# A minibinder on an RloB domain

The surface covered by the binder is a patch of helices, strands and loops on an RloB domain-containing protein from Enterobacteriaceae. It mixes exposed tyrosines and small nonpolar side chains with acidic and basic residues.

Target: MAARKKPSVRKTLLIVGEGHSEKAFLNHLKSHYCVREINVDVVNARGKGPEHILNYALSCQEYSPRNFVGVLLDTDLKWPGDLVKRTSELGFQLMGTIPCIDGFLLDLLKETKPNGSQKCKDKLQKILPGPSTDKDTYAVILSKAILDKAREENEILDDLINLMQGKLKIKK

Starting binder, 65 residues in three helices: PPYDLKKVIKAIRKKYKSLSDKEFFKILSKVQKKLGIDLDEIDDADEFFDAIFEIEKSIDKLVKK

Co-folded model of the target and the binder:
């Protein structure tokens, strides 16, 4: 970090997750990777699938516009094409976990992913040292050193970290 | 993180075009008092957006949407 940004000109980032587990993990990432230049807020859409989560993100942006918006979505359900287009036009970065956040976390932990979201969830529950909704669970099993290595092989993790650090890749 | 409450309230106001300014701000004040919400004192983004959506839900009930 070569230069300090003036306090009154911080960039703002909102990351929208589906539920408590996503928020806990994202807050764990925030604790390790946020920088002074970026104000990172993580919100729980408490959503029922991609349509709700995308609408939630659009509503949040309407009420309190952010410089950047990221949305973390499971891919085991279809994303509505009209909402994907709408959010893309607004510059939202949609990040899809395969098949779901539990499978994504198994990948970070170098665990074999079973077929299907429920099996990923069941397997992850047996591996985690605590509740998936508790940020401290991730502090135990996904240290910064582990995350730094895992991002080399996981595009979604690398995207999340780059986003939090203001290192955005403008694609498409 | 600080929120621009003037812009937030303006965005909420736009959803209730059938209300005059006097009616809208009277209802907004009543709803915030009833819900115990002071947007000025909320620092957490999750709590902030939850509060906004609860306010909208309450206003909707009063203006028969």
């Amino acid at each position: 970090m070569a230069a300090r940004k003036k306090p009154s000109v911080r960039k703002t980032l909102l990351i929208v997750g589906e539920g408590h587990s996503e928020k806990a993990f994202l807050n764990h990432l925030k604790s390790h990777y946020c920088v002074r230049e970026i104000n990172v807020d993580v919100v729980n859409a408490r959503g029922k699938g991609p349509e709700h989560i995308l609408n939630y993100a659009l509503s949040c942006q309407e009420y309190s516009p952010r410089n950047f918006v990221g949305v973390l979505l499971d891919t085991d359900l279809k994303w509505p094409g009209d909402l994907v287009k709408r959010t893309s036009e607004l510059g939202f970065q949609l990040m899809g976990t395969i098949p779901c956040i539990d499978g994504f976390l198994l990948d970070l932990l170098k665990e074999t992913k079973p077929n299907g979201s429920q099996k990923c969830k069941d397997k992850l529950q047996k591996i985690l040292p605590g509740p998936s909704t508790d940020k401290d669970t991730y502090a135990v099993i996904l240290s910064k050193a582990i995350l730094d290595k895992a991002r080399e092989e996981n595009e979604i993790l690398d995207d999340l970290i780059n986003l939090m650090q203001g290192k955005l890749k403008i694609k498409k | 993180p600080p929120y621009d409450l003037k812009k937030v309230i303006k965005a909420i106001r736009k959803k209730y075009k059938s209300l005059s300014d006097k009616e809208f701000f009277k209802i907004l004040s009543k709803v915030q008092k009833k819900l115990g919400i002071d947007l000025d004192e909320i620092d957490d983004a999750d709590e902030f957006f939850d509060a906004i959506f609860e306010i909208e839900k309450s206003i909707d009930k009063l203006v028969k949407k």

At the outset, binder helices 1 and 3 meet around target Y63, and helix 3 also reaches target K23, D41, V43, R46 and Y56. Every structure and every effect on binding here comes from a prediction model's assessment of the interface, not from measurement. Each trial applies one or more swaps to the parent, the best design so far.

## The N-terminal loop and the target's strands

Trial 1 makes the swap P2→K in the binder's N-terminal loop, and the modelled interface improves greatly. The proline has no lasting contact with the target, whereas the lysine forms a salt bridge with target D41. A long, positive side chain seems well suited to reaching this strand's carboxylate. The variant becomes the parent.

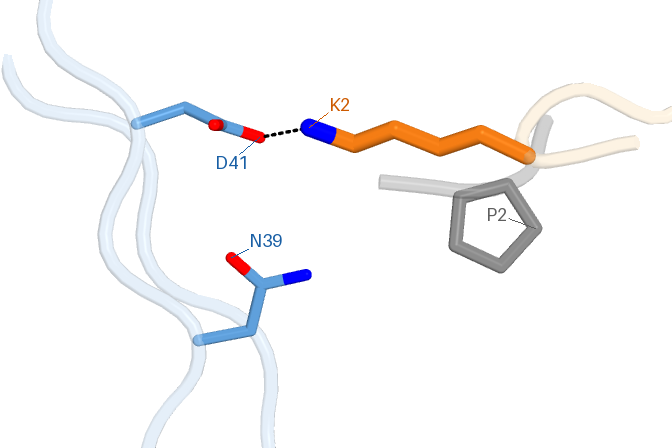
P2→K near target N39 and D41, with the old side chain in gray, the new one in orange and target residues in blue. Only one of the repeated predictions is pictured each time, with dashes for its possible hydrogen bonds; some don't hold up in repeat predictions, and the text doesn't count them.

Trial 2, A45→L in helix 3, is far inferior by the score. The alanine rests against target D41. The leucine adds target V43, while binder V8 gains contact with target Y63 and binder D46 stops lying against target K23. Added bulk may shift the helix off its seat on the strand. A45 stays.

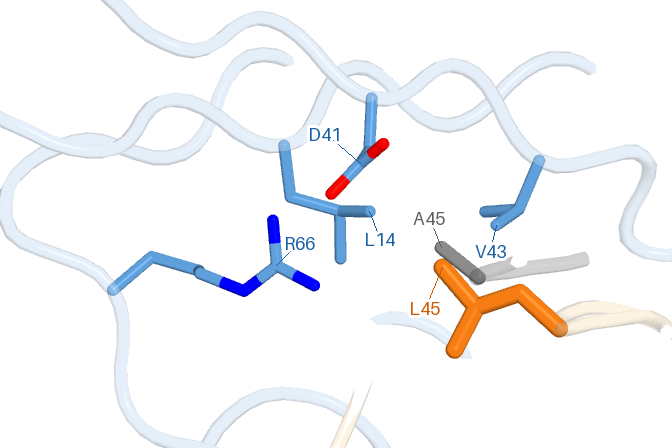
A45→L with target L14, D41, V43 and R66.

In trial 3 the loop takes Y3→E, and the modelled interface deteriorates. The tyrosine lies against target S64. The glutamate hydrogen-bonds to that serine and pairs with target R66, but it also brings negative charge close to target D41, and binder K15 loses its hydrogen bond to target Y63. Repulsion and the missing ring plausibly outweigh the new bonds, and Y3 is kept.

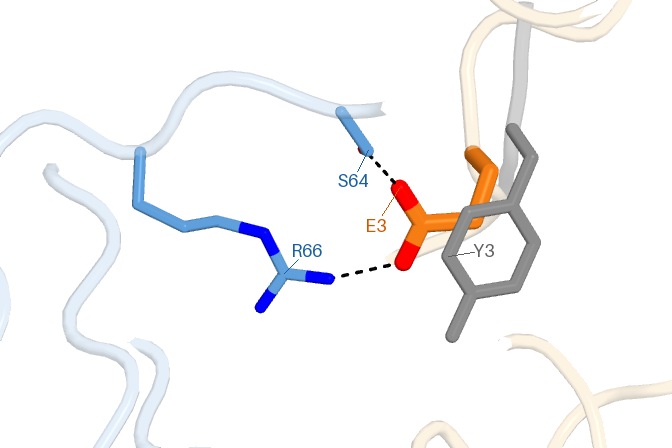
Y3→E with target S64 and R66.

## The binding face of helix 3

Trial 4 combines D46→Q/F53→M and is superior by the score. The aspartate forms salt bridges with target K23 and R46. The glutamine gives these up for a hydrogen bond to K23, while still touching target V43 and N44 and bonding to the N44 backbone. The phenylalanine spans target Y56, S59 and Y63, but the methionine meets only Y56. Binder A11 now reaches target E62, and binder F49 reaches Y63. A neutral amide and a flexible chain may let the helix settle better, though their shares cannot be separated. Both are carried forward.

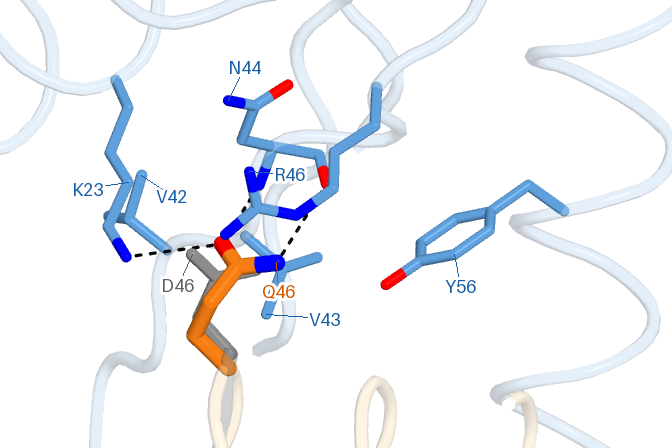
D46→Q with target K23, V42, V43, N44, R46 and Y56.

With I52→M in trial 5, the modelled interface improves. Both side chains contact target Y63, and the visible changes lie nearby. Binder V8 joins that ring as F49 leaves it, and binder A11 leaves target E62. Binder K15 trades its hydrogen bond to Y63 for one to target S59 and a salt bridge with E62. Unbranched methionine probably adapts to the ring more easily than isoleucine does. M52 enters the parent.

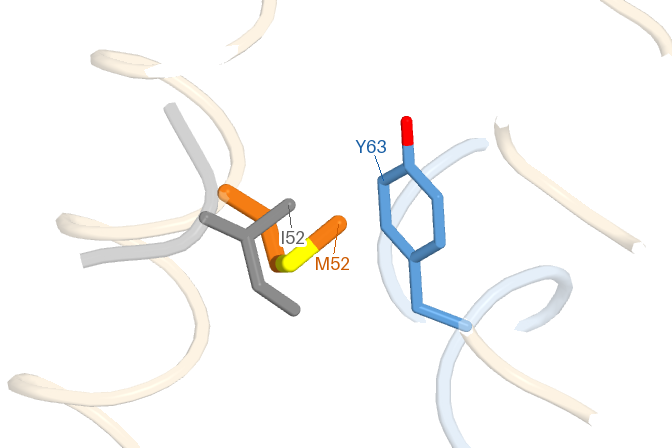
I52→M beside target Y63.

Trial 6 tests D50→W, and the result is far inferior by the score. The aspartate forms a salt bridge with target R46; with tryptophan, the model cannot place the binder reliably, so there are no new contacts to interpret. Losing the charge pair and adding a bulky ring are both possible causes. The parent keeps D50.

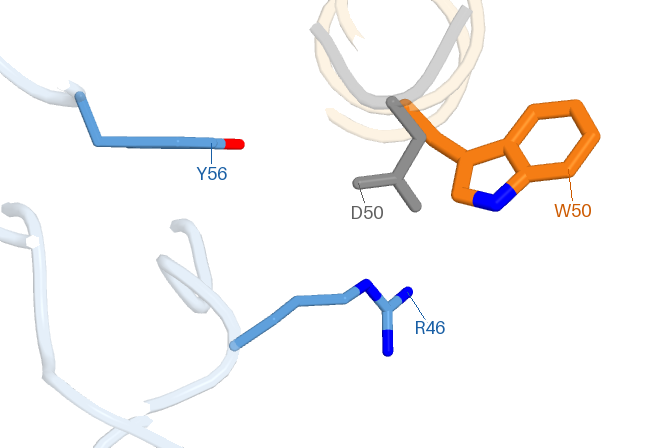
D50→W, with the variant laid onto the earlier design's pose, near target R46 and Y56.

## Around target Y63 and S64

Trial 7 pairs Y3→M/I12→T, in the loop and helix 1, and the modelled interface deteriorates sharply. Residue 3 moves from target S64 to R66, and the threonine only grazes target Y63, where the isoleucine sits firmly. Binder A11 and F48 also leave Y63, although F49 and M53 arrive. A smaller, polar residue at 12 may cover the ring poorly, but the loop swap could matter as much. Neither is kept.

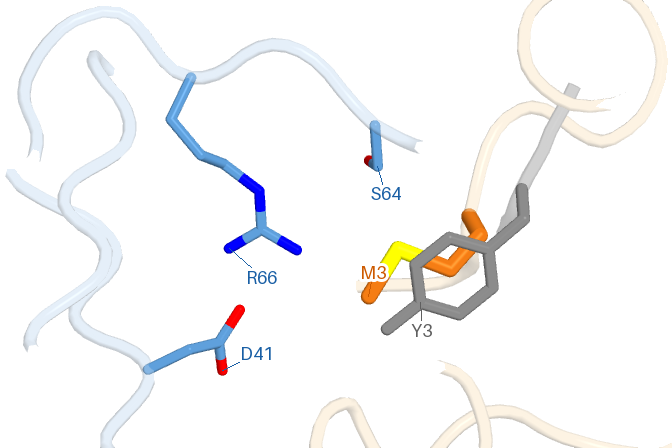
Y3→M with target D41, S64 and R66.

Trial 8, Y3→F/M52→L, is also far inferior by the score. Lacking the tyrosine's hydroxyl, the phenylalanine makes only glancing contact with target S64 and R66. The leucine still meets target Y63, but binder V8 and F48 lose that ring while F49 and M53 gain it. Even conservative swaps appear to rearrange this cluster, and this trial alone cannot divide the cost between them. The parent stands.

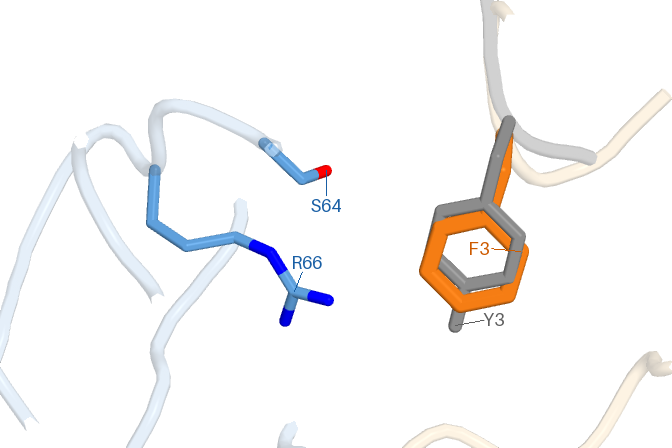
Y3→F with target S64 and R66.

## From target K23 to the two tyrosines

In trial 9, helix 3 receives Q46→T/M53→W, and the modelled interface deteriorates greatly. The threonine keeps the hydrogen bond to target K23 but loses the glutamine's contacts with target V43 and N44, including the backbone bond. The tryptophan spreads beyond target Y56 to H52, N55 and S59. That wider footprint may not compensate for a looser hold on the strand, or may itself displace the helix. Both swaps are dropped.

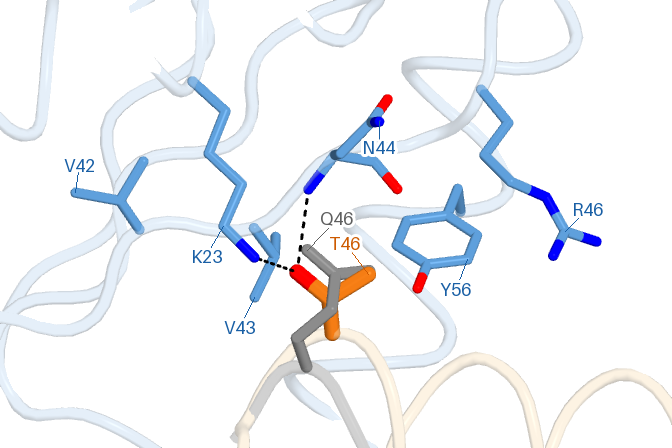
Q46→T with target K23, V42, V43, N44, R46 and Y56.

Trial 10 places V8→F in helix 1 and is far inferior by the score. The phenylalanine touches target Y63, as the valine does, but binder I12 loses that contact. Binder Y3 also leaves target S64, and binder K15 loses its bond to target S59. Despite some new contacts nearby, the large ring seems to crowd out its neighbours. The swap is discarded.

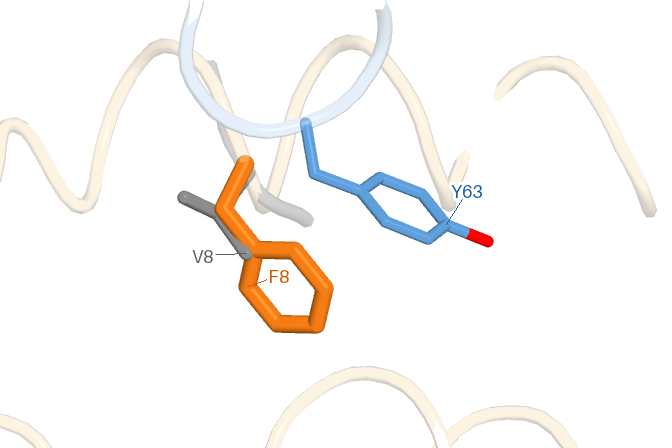
V8→F beside target Y63.

The modelled interface deteriorates with M52→V in trial 11. The valine still touches target Y63, but binder F48 no longer does, and binder K15 switches its hydrogen bond from target S59 back to Y63. Short and branched, valine probably lacks methionine's reach and pliability, and it is less at home in a helix. M52 remains.

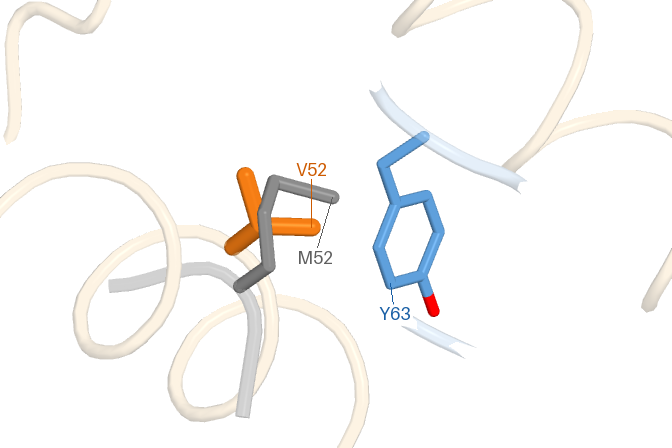
M52→V beside target Y63.

Trial 12, Q46→F, comes out far inferior by the score. The glutamine hydrogen-bonds to target K23 and the backbone of target N44, while the variant yields no trustworthy binding arrangement. A phenyl ring can make neither bond, which suggests that this spot needs a polar tip. Q46 is retained.

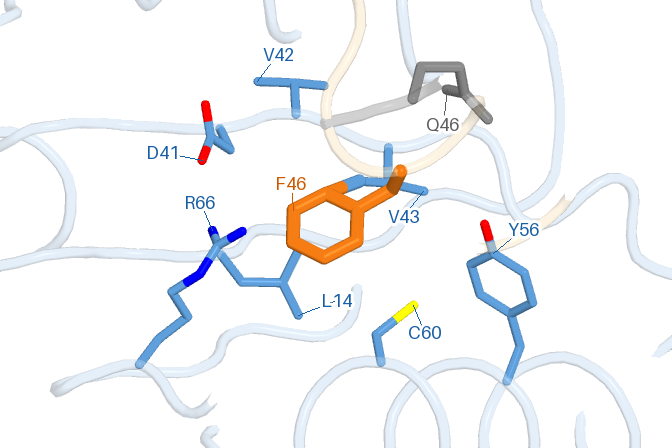
Q46→F with target L14, D41, V42, V43, Y56, C60 and R66.

Trial 13 joins D50→A/E56→K in helix 3, and the modelled interface deteriorates steeply. The alanine forfeits the salt bridge with target R46 and just brushes target Y56. The lysine lies against target Y63 without the glutamate's hydrogen bond. Binder Y3 also shifts from target S64 to D41. Two polar links vanish together, so either swap or both could be responsible. The parent keeps both acids.

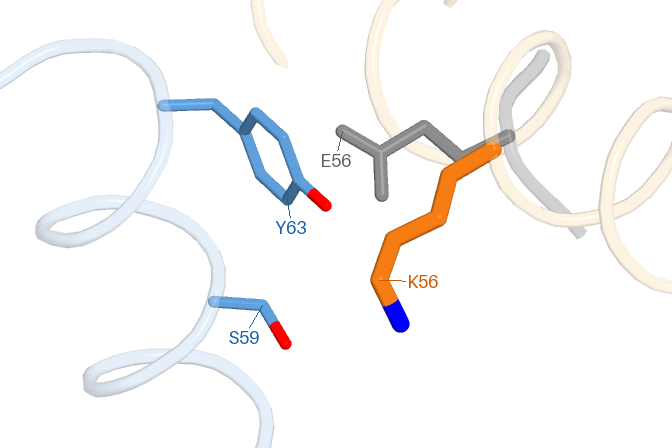
E56→K, with the old binder laid onto the new pose, near target S59 and Y63.

M53→P, in trial 14, is far inferior by the score. The methionine's contact with target Y56 gives way to a faint one with target Y63, and binder V8, A11 and I12 all come off Y63. Proline cannot donate a backbone hydrogen bond, so it likely distorts helix 3 and disturbs how helix 1 sits. M53 stays.

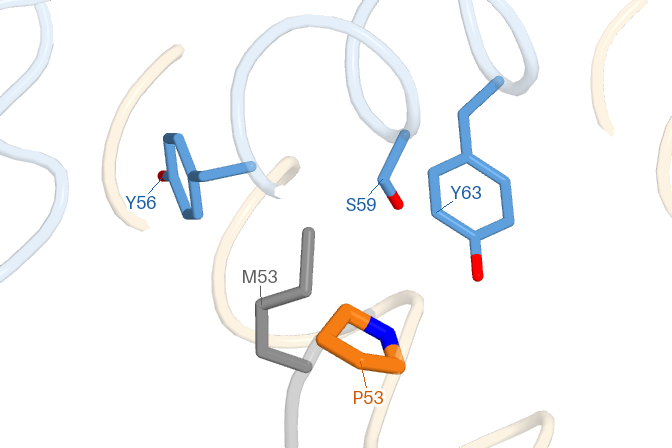
M53→P with target Y56, S59 and Y63.

Trial 15 takes M52→L alone, and the modelled interface deteriorates. The leucine keeps contact with target Y63 and binder K15 gains a hydrogen bond to it, but binder F48 loses the ring. Isoleucine, valine and leucine all trail methionine here, consistent with a preference for an unbranched chain. The loss is smaller than in trial 8, suggesting that Y3→F adds its own cost there. The parent is unchanged.

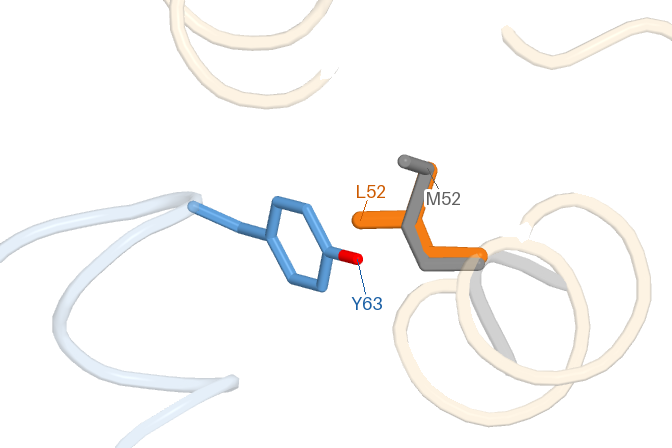
M52→L beside target Y63.

## Helices 1 and 2

Trial 16, V8→A/K26→D, is superior by the score. The alanine still touches target Y63, while position 26, in helix 2, has no persistent target contact with either side chain. Binder K7 now meets target P65, binder A11 meets target E62, and binder Q46 hydrogen-bonds to target Y56. Binder Y3, K15 and F48 lose contacts with target S64, S59 and Y63, respectively. A smaller residue at 8 may let helix 1 settle closer, but an indirect effect of the charge reversal cannot be excluded. Both swaps pass into the parent.

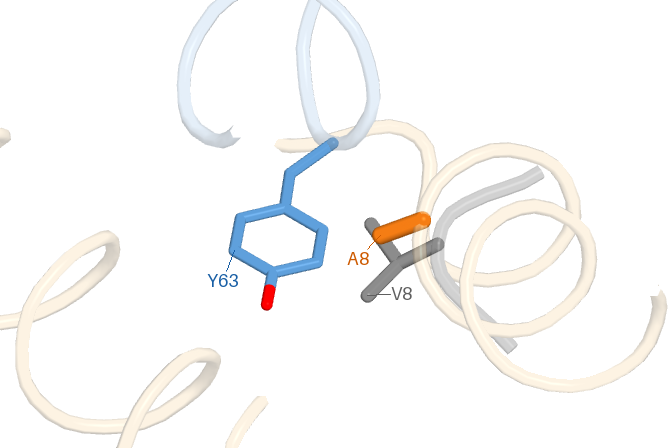
V8→A beside target Y63.

Trial 17 makes K6→N/A11→V in helix 1, and the modelled interface is essentially unchanged. Residue 6 stays clear of the target, and the valine touches target E62 and Y63 just as the alanine does. These positions seem to tolerate the pair without profiting from it, so the parent is retained.

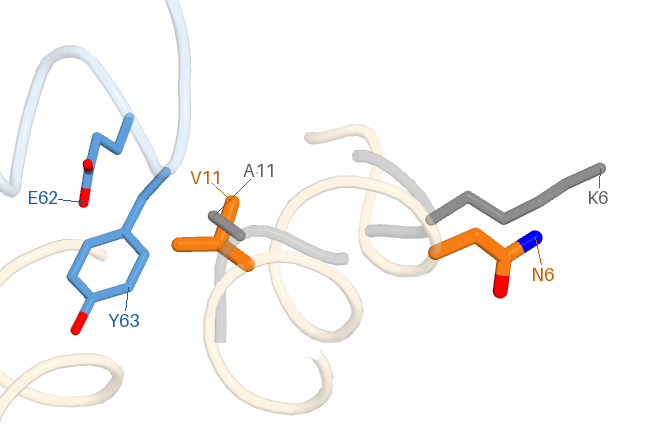
A11→V and K6→N, with target E62 and Y63.

## The complex as a whole

The best design is that of trial 16, carrying P2→K/V8→A/K26→D/D46→Q/I52→M/F53→M. It is far superior to the start by the score, and its interface is predicted with confidence.

Final binder: PKYDLKKAIKAIRKKYKSLSDKEFFDILSKVQKKLGIDLDEIDDAQEFFDAMMEIEKSIDKLVKK

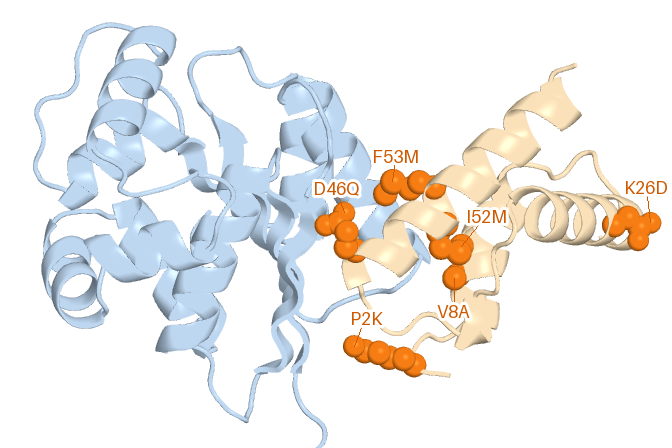
The final complex, with the target in pale blue, the binder in pale orange and side chains that differ from the start as orange spheres.

The predictions favor a close, mostly nonpolar enclosure of target Y63, built from binder A8, A11, I12, F49, M52 and M53, with binder E56 supplying a hydrogen bond. They prefer a small side chain at 8 and flexible methionine at 52. Binder M53 extends to target Y56 and S59, and binder F49 covers target L14, C60, S64 and R66, though F49 itself is never varied.

Around this centre, they favor matched polar partners. Binder Q46 bonds to target K23, Y56 and the N44 backbone, the acid at binder 50 pairs with target R46, and binder K15 pairs with target E62. Lysine at binder 2 brings a large predicted gain, although its salt bridge with target D41 is not among the final model's steady contacts. Alanine at 45 and tyrosine at 3 fare better than the replacements tried.

The predictions argue against large rings at binder 8, 46 and 50, added bulk at 45, branched chains at 52, proline at 53, and an acid at 3 near target D41. On this surface, a side chain that leaves its neighbours well seated appears to count for more than one that simply touches more of the target.